A binder for D,D-heptose 1,7-bisphosphate phosphatase, examined one replacement at a time

How does a protein hold on to a surface that offers a little of everything? The target is a bacterial D,D-heptose 1,7-bisphosphate phosphatase, and the site in question mixes helix, loop and strand. The helices show acidic and basic side chains beside small alanines, the loop carries a lysine, and the strand offers backbone groups that can pair with another backbone. A binder must satisfy charge, fill shallow places and match hydrogen bonds, all at once.

The binder is a nanobody, numbered sequentially along the chain shown. Everything here, structures and outcomes alike, is computed; nothing has been measured, and whether any of these designs really binds is unknown.

Target: MSGIPAVFIDRDGTLSEEIGYVNHVSRFKLLEKSAAAIKKLNEANVPAVLVTNQAGVARGYFPERLIADVHVRMNELLAAGGAKLDGIYYCPHHPTAGEPPYRMDCDCRKPKTGLIDRAAAEMGLDAARSYMIGDKLSDVALAKRAGCAAGILVLTGYGRGDWEFNREREGVEPDFIAEDLLEAVDWLLKDLASRA
Starting binder: QVQLVESGGGLVQAGGSLRLSCAASGSISSNNTMGWYRQAPGKERELVAAITGSGLTGYADSVKGRFTISRDNAKNTVYLQMNSLKPEDTAVYYCNFEVYRERPGSLLPEDYWGKGTPVTVSS

Backbone model:
Amino acid sequence: MSGIPAVFIDRDGTLSEEIGYVNHVSRFKLLEKSAAAIKKLNEANVPAVLVTNQAGVARGYFPERLIADVHVRMNELLAAGGAKLDGIYYCPHHPTAGEPPYRMDCDCRKPKTGLIDRAAAEMGLDAARSYMIGDKLSDVALAKRAGCAAGILVLTGYGRGDWEFNREREGVEPDFIAEDLLEAVDWLLKDLASRA
Amino acid sequence: QVQLVESGGGLVQAGGSLRLSCAASGSISSNNTMGWYRQAPGKERELVAAITGSGLTGYADSVKGRFTISRDNAKNTVYLQMNSLKPEDTAVYYCNFEVYRERPGSLLPEDYWGKGTPVTVSS
């Protein structure tokens, strides 16, 4: 059975404000258009799946329990905007910082594909028909490594700076560059429909 | 594990009001979202309103200002007050109870659904 298309979405700088490390629930804030963007995916019956690196756990900046608490708050803010995520996947590891079990050279730290691979297996998704959205060119690299239909760079968070100053070094080309998550979702829904 | 019992549906004239209720029983996590969805014939199920455990509310644009969601945590019951009803509100209304199942490295929604309560708004 082939899987269904989905949208993989980075958290910090894409769905939520980029502030470095969210070390308390009170510091988490959605970007202005994020709930509307996710709602469009919900209305189109396209799974919205968050994939995020949270190396602050490995670095000792906060406990892994904080990640769950932040994501509860995120889900509440999305629900108040009429939106919901269909899955949330995160990597708490770092290859050299911290202590076991968080210090490890894992398969899930982006741009490795482990978060997408796990989501696809657990949720019945087809990465080849899916999209990856993030505010770093490494998120576009993740899309390419995972064989996604498209990798989309948003210019929120780190995206504008990455596009202007790091594109030669990163060596990847986004399939689309959006001002924000809402524009990215509008584009990808049209792209998805054109492939049917 | 969680059972949902809806009530309050029926036939009503346009401009009228109905109040839906849904009681949840079983193992109830405080960290949940309750809500109402509806499905009209030939259409997909759509969100109408949601209310979080902390009391934040969200509404579909088509019902803002006319519908109010509320919850009674002591009774594990969610309510939908539907005022100024229109024929386009005709649908089967489903109660939803959503929790998030935590696993190492992931958080996935677990949804429980009621059997639905029909609402018909005549013109």
């Amino acid at each position: 059975m082939s899987g269904i298309p989905a949208v993989f979405i980075d958290r910090d700088g894409t769905l939520s404000e980029e502030i470095g490390y969210v070390n308390h629930v009170s510091r988490f804030k959605l970007l202005e258009k994020s709930a509307a963007a996710i709602k469009k995916l919900n209305e189109a019956n396209v799974p919205a799946v968050l994939v995020t690196n949270q190396a602050g756990v490995a670095r000792g900046y906060f406990p892994e329990r904080l990640i769950a608490d932040v994501h509860v708050r995120m889900n509440e803010l999305l629900a108040a905007g009429g939106a919901k995520l269909d899955g949330i996947y995160y990597c708490p590891h770092h290859p050299t910082a911290g202590e076991p079990p968080y210090r490890m050279d894992c398969d899930c730290r982006k741009p490795k594909t482990g978060l997408i691979d796990r989501a696809a297996a657990e949720m019945g998704l087809d990465a080849a028909r899916s999209y990856m959205i993030g505010d770093k060119l490494s998120d576009v690299a993740l899309a390419k490594r995972a064989g996604c239909a498209a990798g989309i760079l948003v210019l929120t968070g780190y995206g504008r700076g990455d596009w202007e100053f790091n594109r030669e070094r990163e060596g990847v080309e986004p399939d689309f560059i959006a001002e924000d998550l809402l524009e990215a979702v509008d584009w990808l829904l049209k792209d998805l429909a054109s492939r049917a | 594990q969680v059972q949902l019992v809806e009530s309050g549906g029926g036939l009503v004239q346009a401009g009228g009001s109905l109040r839906l209720s849904c009681a949840a029983s079983g193992s109830i996590s405080s960290n949940n979202t309750m809500g109402w969805y509806r499905q009209a014939p030939g259409k997909e199920r759509e969100l109408v309103a949601a209310i979080t455990g902390s009391g934040l509310t969200g509404y579909a644009d088509s019902v803002k200002g006319r519908f109010t969601i509320s919850r009674d945590n002591a009774k594990n019951t969610v309510y939908l007050q539907m005022n100024s009803l229109k024929p386009e509100d005709t649908a089967v209304y489903y109660c939803n109870f959503e929790v998030y199942r935590e696993r190492p490295g992931s958080l996935l929604p677990e949804d429980y659904w009621g059997k639905g309560t029909p609402v018909t708004v005549s013109s």

At the start, the binder's CDR2 lies by target Glu76 and Ala80. Its long CDR3 runs past Lys84 and along the strand from Gly87 to Tyr90, where binder Leu107 and Gly105 pair backbone to backbone with target Ile88 and Tyr90. Each round alters the best design so far, the incumbent, and a variant takes its place only if it is predicted to do better.

Q: What happens to binding of the target when the binder carries S54M+G105P+S106D, one replacement in CDR2 and two in CDR3?

A: Binding is predicted to deteriorate badly, so the starting design remains the incumbent. In that design, Ser54 hydrogen-bonds to target Glu76, Gly105 pairs through its backbone with Tyr90, and Ser106 packs against Tyr89 and hydrogen-bonds to Arg118. The model gives no trustworthy placement for the variant, so its new contacts can't be read. One plausible contributor is Pro105, since proline has no backbone N-H to offer, but the three replacements came together and none can be singled out.

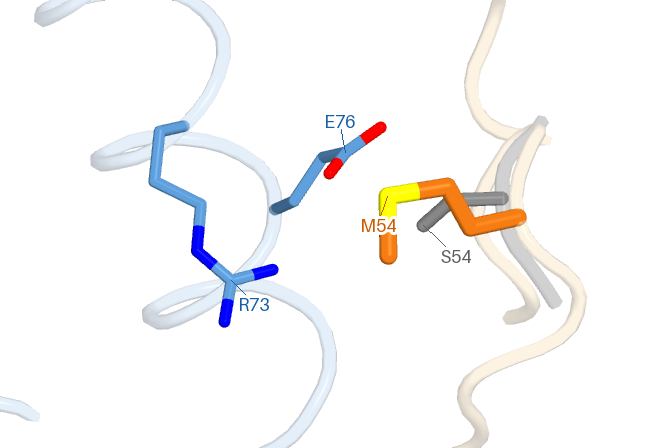
S54M in close-up, laid onto the earlier design's pose, with the old side chain gray, the new one orange, and target residues Arg73 and Glu76 blue. These views use one predicted model apiece and draw its polar contacts as dashes; the text goes by what most predictions agree on, which may be fewer bonds.

Q: Does G58N, in CDR2, favour binding or disfavour it?

A: It favours it, by prediction, and G58N is carried forward. Gly58 has no side chain and makes only marginal contact with target Ala79 and Ala80. Asn58 packs against Ala80 and its side chain hydrogen-bonds to that residue's backbone. Elsewhere, Ser54 adds a backbone hydrogen bond to Glu76 and Tyr100 reaches Ile88, while Leu47 lets go of Gly82. The likely reason for the gain is simply that a side chain now fills a place where there was none.

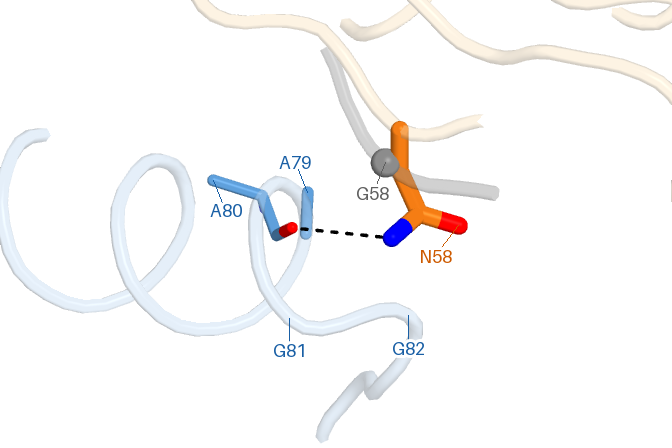
G58N in close-up, with target residues Ala79, Ala80, Gly81 and Gly82.

Q: Does D111E, near the end of CDR3, give this binder better affinity for the target than the incumbent has?

A: No, about equal affinity is predicted, and the incumbent stays. Asp111 forms a salt bridge with target Lys84, and Glu111 forms the same one. The replacement adds one methylene group and keeps the negative charge, so the level result probably reflects an interaction that survives intact.

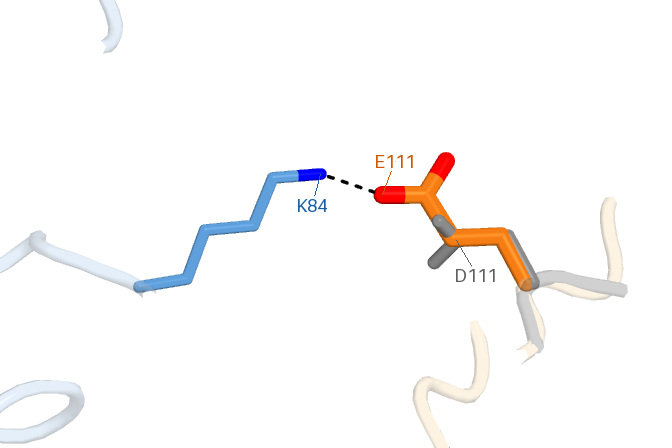
D111E in close-up, with target residue Lys84.

Q: Who can tell me whether the S54R variant, changed in CDR2, loses or gains affinity relative to the incumbent?

A: It loses affinity, according to the prediction, and is set aside. Ser54 holds target Glu76 with two hydrogen bonds, one of them from its own backbone. Arg54 packs against Glu76 and forms a salt bridge with it, but both of those hydrogen bonds are gone. Opposite charges would seem to suit this spot, so the result suggests that the salt bridge doesn't repay what the small serine was doing.

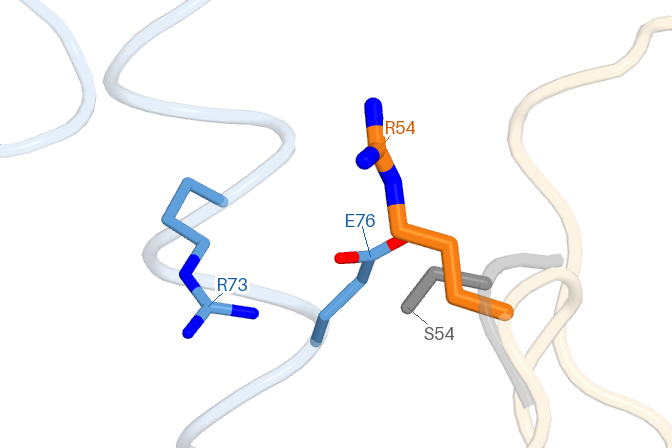
S54R in close-up, with target residues Arg73 and Glu76.

Q: State whether T52M+E98Y+S106V, one replacement in CDR2 and two in CDR3, is favourable or unfavourable for binding.

A: Neither; the prediction is neutral, and the incumbent stays. Met52 spreads from target Glu76 onto Ala79 and Ala80. Tyr98 still packs on Lys84 but gives up the salt bridge that Glu98 made. Val106 keeps to Tyr89 and packs on Arg118, without the hydrogen bond Ser106 had there. Nearby, binder Arg103 gains a salt bridge with Glu122 but also comes close to Arg118, a like charge. Gains and losses may be cancelling, and this round can't say which replacement does what.

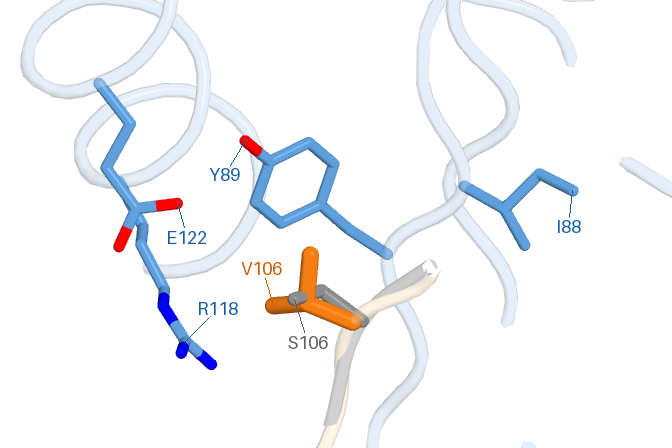
S106V in close-up, with target residues Ile88, Tyr89, Arg118 and Glu122.

Q: Is the S54Y+N58V+E102W variant, with two replacements in CDR2 and one in CDR3, a poorer binder of the target than the incumbent?

A: Yes, a much poorer binder by prediction, and it goes no further. In the incumbent, Ser54 has its hydrogen bonds to target Glu76, Asn58 sits on Ala80, and Glu102 makes only slight contact with Ala68. The variant has no reliable modelled pose, so what replaces those contacts is unknown. Tyr54 puts a large ring where a small side chain worked, which may be part of the trouble, but the blame can't be divided among the three.

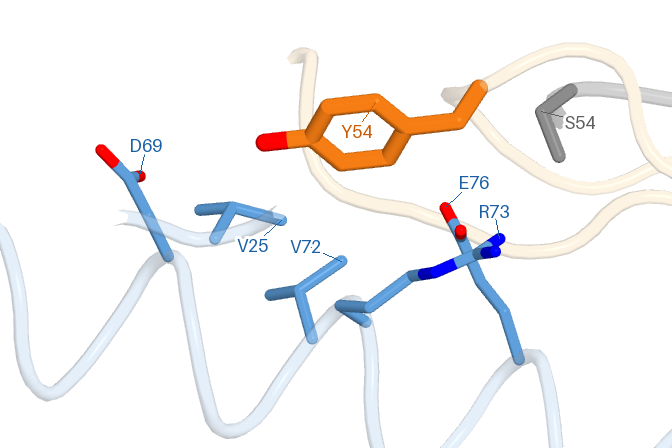
S54Y in close-up, with target residues Val25, Asp69, Val72, Arg73 and Glu76.

Q: What happens to binding of the target when the binder carries E98Y, in CDR3, on its own?

A: Binding is predicted to improve greatly, and E98Y joins G58N in the incumbent. Glu98 packs on target Lys84 and bridges to its charge. Tyr98 keeps the packing, drops the salt bridge, and hydrogen-bonds through its side chain to the backbone of Leu85. Thr33 also comes to rest on Ala79, while Asp111 loses its own salt bridge with Lys84. The inference is that a ring with a hydroxyl serves this loop better than a charge does. Since the same replacement was level in company with T52M and S106V, something in that combination probably held it back.

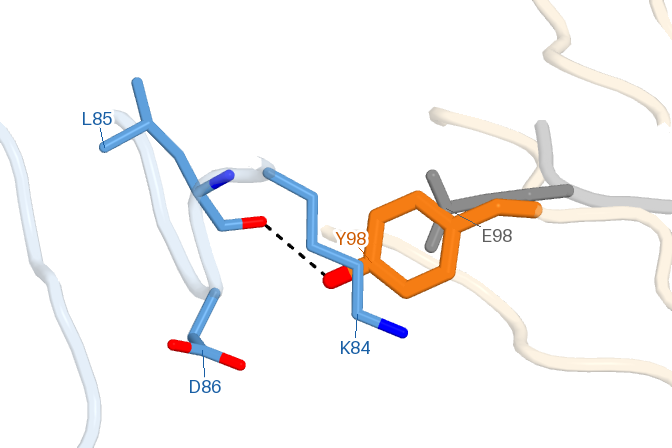
E98Y in close-up, with target residues Lys84, Leu85 and Asp86.

Q: Does Y98D, which puts an acid back at this CDR3 position, favour binding or disfavour it?

A: It disfavours it, strongly, in the prediction, and Tyr98 stays. Asp98 packs on target Lys84 and forms a salt bridge with it; Asp111 regains its salt bridge there too, and Pro109 touches the same lysine. What disappears is the hydrogen bond to the backbone of Leu85. Extra charge pairing on Lys84 apparently can't stand in for the tyrosine.

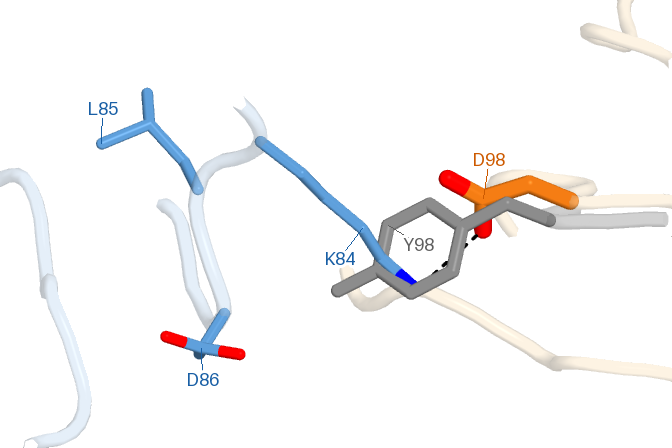
Y98D in close-up, with target residues Lys84, Leu85 and Asp86.

Q: Does S54D, in CDR2, give this binder better affinity for the target than the incumbent has?

A: No, far poorer affinity is predicted, and Ser54 is kept. Both hydrogen bonds to target Glu76 vanish. Asp54 finds a salt bridge with Arg73, but it also sits near Glu76, negative beside negative. Leu47 and Asn58 pick up some packing around Gly81 and Gly82, while Tyr98 loses its hydrogen bond to Leu85. Repulsion from Glu76 is a reasonable suspect.

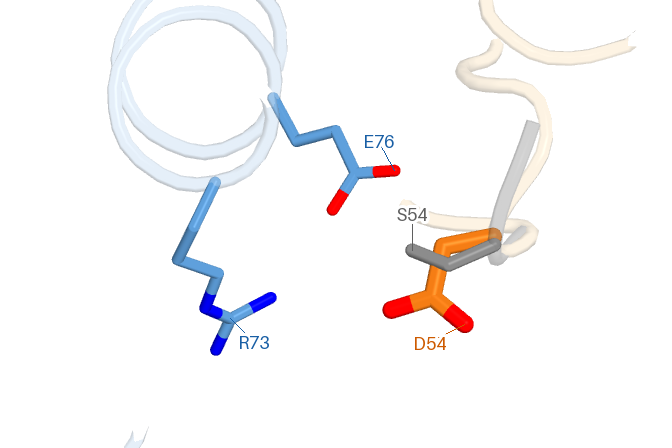
S54D in close-up, with target residues Arg73 and Glu76.

Q: Would someone kindly tell me whether the S54I+G105D+S106L variant, changed once in CDR2 and twice in CDR3, loses or gains affinity relative to the incumbent?

A: It loses affinity, and a great deal of it, by prediction; the incumbent stands. The residues replaced are those that hydrogen-bond to target Glu76, pair with the backbone of Tyr90, and meet Tyr89 and Arg118. The model places the variant without confidence, so no new contacts can be described. Isoleucine can't make a side-chain hydrogen bond to Glu76, which may matter, but the three changes remain tangled together.

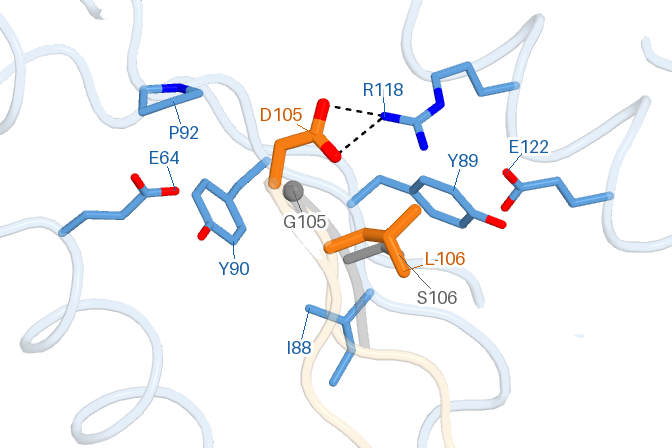
G105D and S106L in close-up, with target residues Glu64, Ile88, Tyr89, Tyr90, Pro92, Arg118 and Glu122.

Q: State whether P109F, late in CDR3, is favourable or unfavourable for binding.

A: Unfavourable, and markedly so in the prediction, so Pro109 remains. Proline packs modestly on target Asp86. Phe109 touches far more, from Asn75 across Leu85 to Ile88, and pairs by backbone with Asp86. Yet Tyr100 loses its packing on Asn75 and Ile88 and its hydrogen bond to the backbone of Leu85, shifting to Val72 instead. The bulky ring probably claims space that Tyr100 was using well.

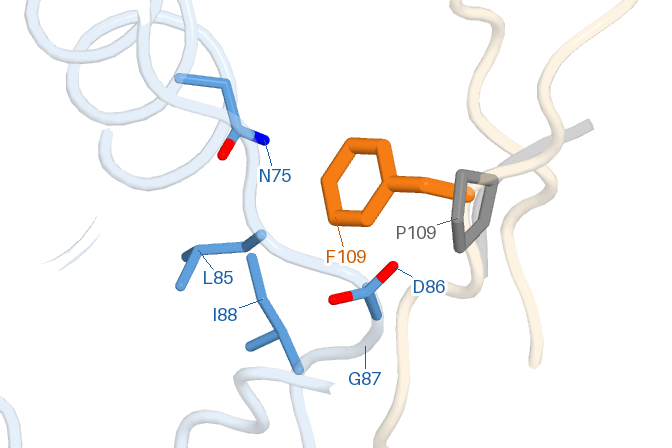
P109F in close-up, with target residues Asn75, Leu85, Asp86, Gly87 and Ile88.

Q: Is the Y100F variant, changed in the middle of CDR3, a poorer binder of the target than the incumbent?

A: Yes, a far poorer binder by prediction, and Tyr100 is retained. The two side chains differ by a single hydroxyl. Phe100 still packs on target Asn75 and Ile88, and on Leu85 as well, but it can't make the hydrogen bond that Tyr100 makes to the backbone of Leu85. A salt bridge between Asp111 and Lys84 returns without rescuing the design. The lost hydroxyl is the likeliest cause.

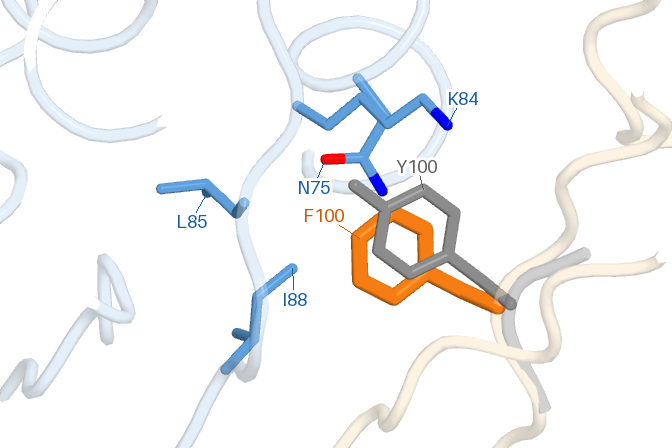
Y100F in close-up, with target residues Asn75, Lys84, Leu85 and Ile88.

Q: What happens to binding of the target when the binder carries S30R+S106A+D111E, one replacement in CDR1 and two in CDR3?

A: Binding is predicted to improve, and all three are carried forward beside G58N and E98Y. Ser30 has no steady contact; Arg30 forms a salt bridge with target Asp69 and packs on Val72. Ala106 keeps its place on Tyr89 but gives up the hydrogen bond to Arg118. Glu111 bridges to Lys84, which Asp111 was hardly meeting in this incumbent. Asn31 also gains a hydrogen bond to Asn75, and Tyr100 packs on Leu85. New opposite-charge pairs are a fair explanation, though the shares of the three can't be separated.

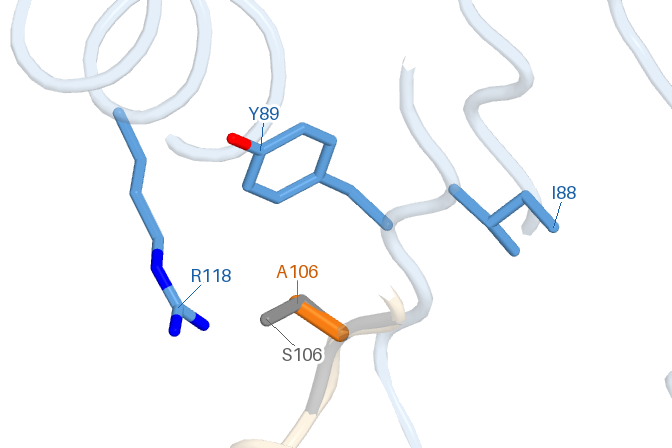
S106A in close-up, with target residues Ile88, Tyr89 and Arg118.

Q: Does N58V, in CDR2, favour binding or disfavour it?

A: Neither, it seems, from the prediction, and Asn58 stays in the incumbent. Val58 loses the hydrogen bond to the backbone of target Ala80 but still packs on that residue. Packing on the small alanine may therefore supply much of what this position offers.

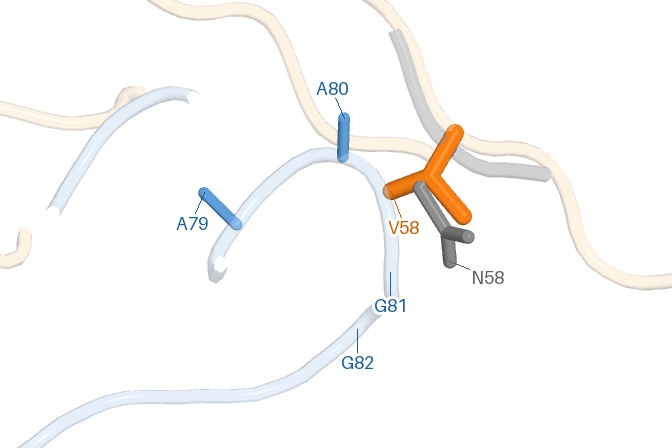
N58V in close-up, with target residues Ala79, Ala80, Gly81 and Gly82.

Q: Does G105R, in CDR3, give this binder better affinity for the target than the incumbent has?

A: No, about equal affinity is predicted, and Gly105 stays. Arg105 keeps the backbone pairing with target Tyr90 and adds a good deal: a salt bridge with Glu64, a hydrogen bond to His93, and packing on Tyr90 and Pro92. Against that, Tyr100 slips off Leu85 and Leu107 off His71. The contacts alone don't explain why so much addition brings no predicted gain.

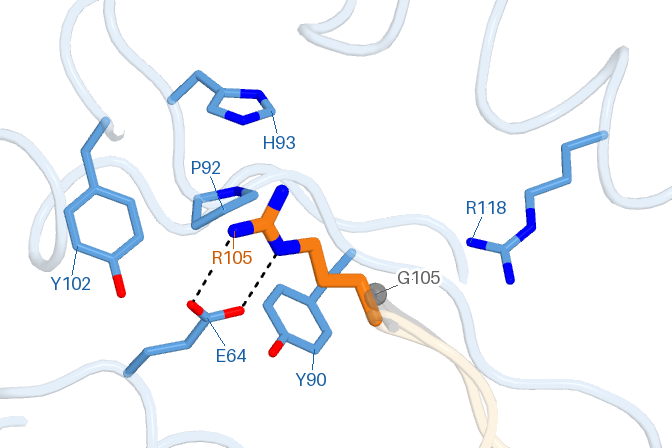
G105R in close-up, with target residues Glu64, Tyr90, Pro92, His93, Tyr102 and Arg118.

Q: Can anyone tell me, and I'd be grateful, whether the P104Y variant, changed in CDR3, loses or gains affinity relative to the incumbent?

A: Neither gain nor loss is predicted, and Pro104 stays. Its contribution is a hydrogen bond from its backbone to target Arg118, and Tyr104 makes that same bond. The new ring also packs on Glu64, while Tyr100 and Leu107 again lose their packing on Leu85 and His71. Keeping the backbone bond probably explains why so large a change in side chain costs so little.

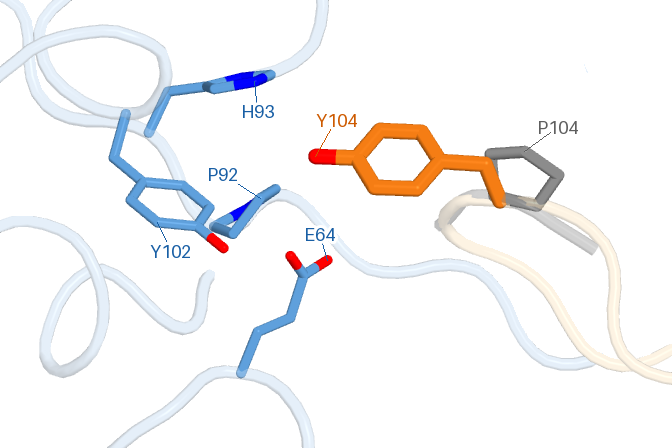
P104Y in close-up, with target residues Glu64, Pro92, His93 and Tyr102.

Q: State whether Y100R, in CDR3, is favourable or unfavourable for binding.

A: Unfavourable, by a wide margin in the prediction, and the tyrosine is kept once more. Arg100 packs on target Asn75 and hydrogen-bonds to it, but the contacts with Leu85 and Ile88 are gone, including the hydrogen bond to Leu85's backbone. Arg30, Thr33 and Leu107 each lose some packing as well. A charged, flexible chain seems a poor substitute for an aromatic ring here.

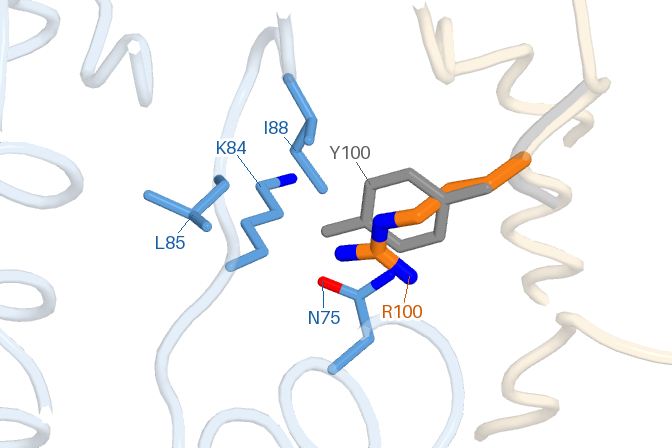
Y100R in close-up, with target residues Asn75, Lys84, Leu85 and Ile88.

Q: Is the N31D variant, changed in CDR1, a poorer binder of the target than the incumbent?

A: No, an equivalent binder by prediction, and Asn31 stays. Asp31 still packs on target Val72 and hydrogen-bonds to Asn75, and it adds packing on Asn75. The two side chains are close in size, and the added charge appears to meet neither reward nor penalty.

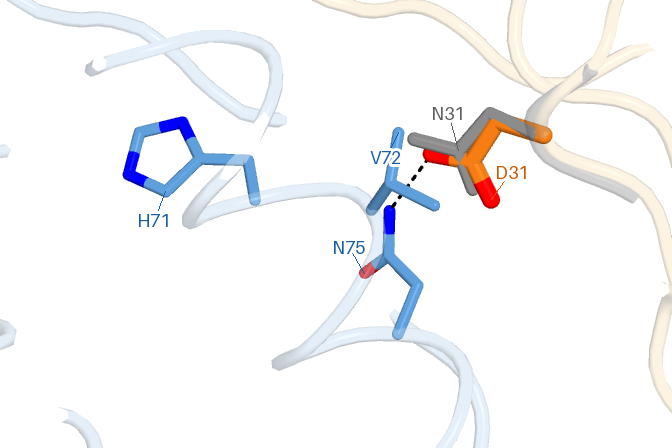
N31D in close-up, with target residues His71, Val72 and Asn75.

The best design overall is therefore the incumbent that carries S30R+G58N+E98Y+S106A+D111E, predicted to bind far better than the starting binder.

Final binder: QVQLVESGGGLVQAGGSLRLSCAASGSISRNNTMGWYRQAPGKERELVAAITGSGLTNYADSVKGRFTISRDNAKNTVYLQMNSLKPEDTAVYYCNFYVYRERPGALLPEEYWGKGTPVTVSS

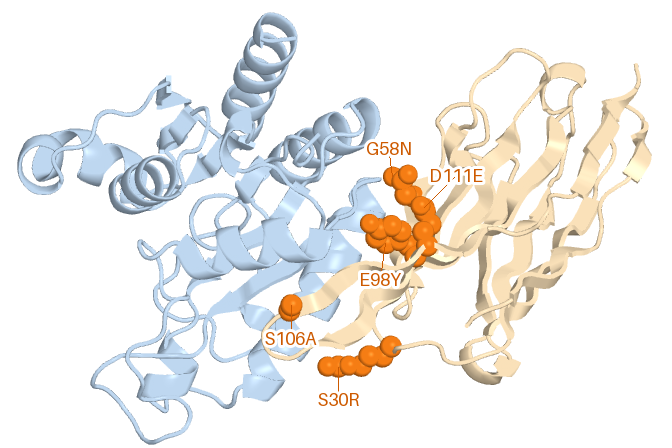
The whole final complex, with the target pale blue, the binder pale orange, and the side chains that differ from the start shown as orange spheres.

What, then, does this target want from a binder? Above all, the predictions favor tyrosine at positions 98 and 100, where ring and hydroxyl together serve the loop around target Lys84 and Leu85. An acid at 98 does worse, and at 100 neither phenylalanine nor arginine suffices. Proline at 109 is best left alone, since phenylalanine there disturbs Tyr100.

In CDR2, the predictions favor a small, polar serine at 54, facing Glu76; a charge of either sign does worse, and the larger uncharged side chains appeared only in failed combinations. Position 58 wants a side chain that packs on Ala80, and asparagine and valine serve equally.

Along the strand, the backbone bonds of residues 104, 105 and 107 deserve protection. At 104 and 105 the side chain can change without predicted harm if those bonds persist, but proline at 105 is a risk, seen only in company. An acid at 111 suits Lys84, whether aspartate or glutamate. Arginine at 30 is promising opposite Asp69, and alanine at 106 is at least compatible with a good design, but those two arrived together and remain untested alone. The broader lesson is to avoid buying new contacts, even salt bridges, at the expense of the hydrogen bonds and aromatic packing already in place.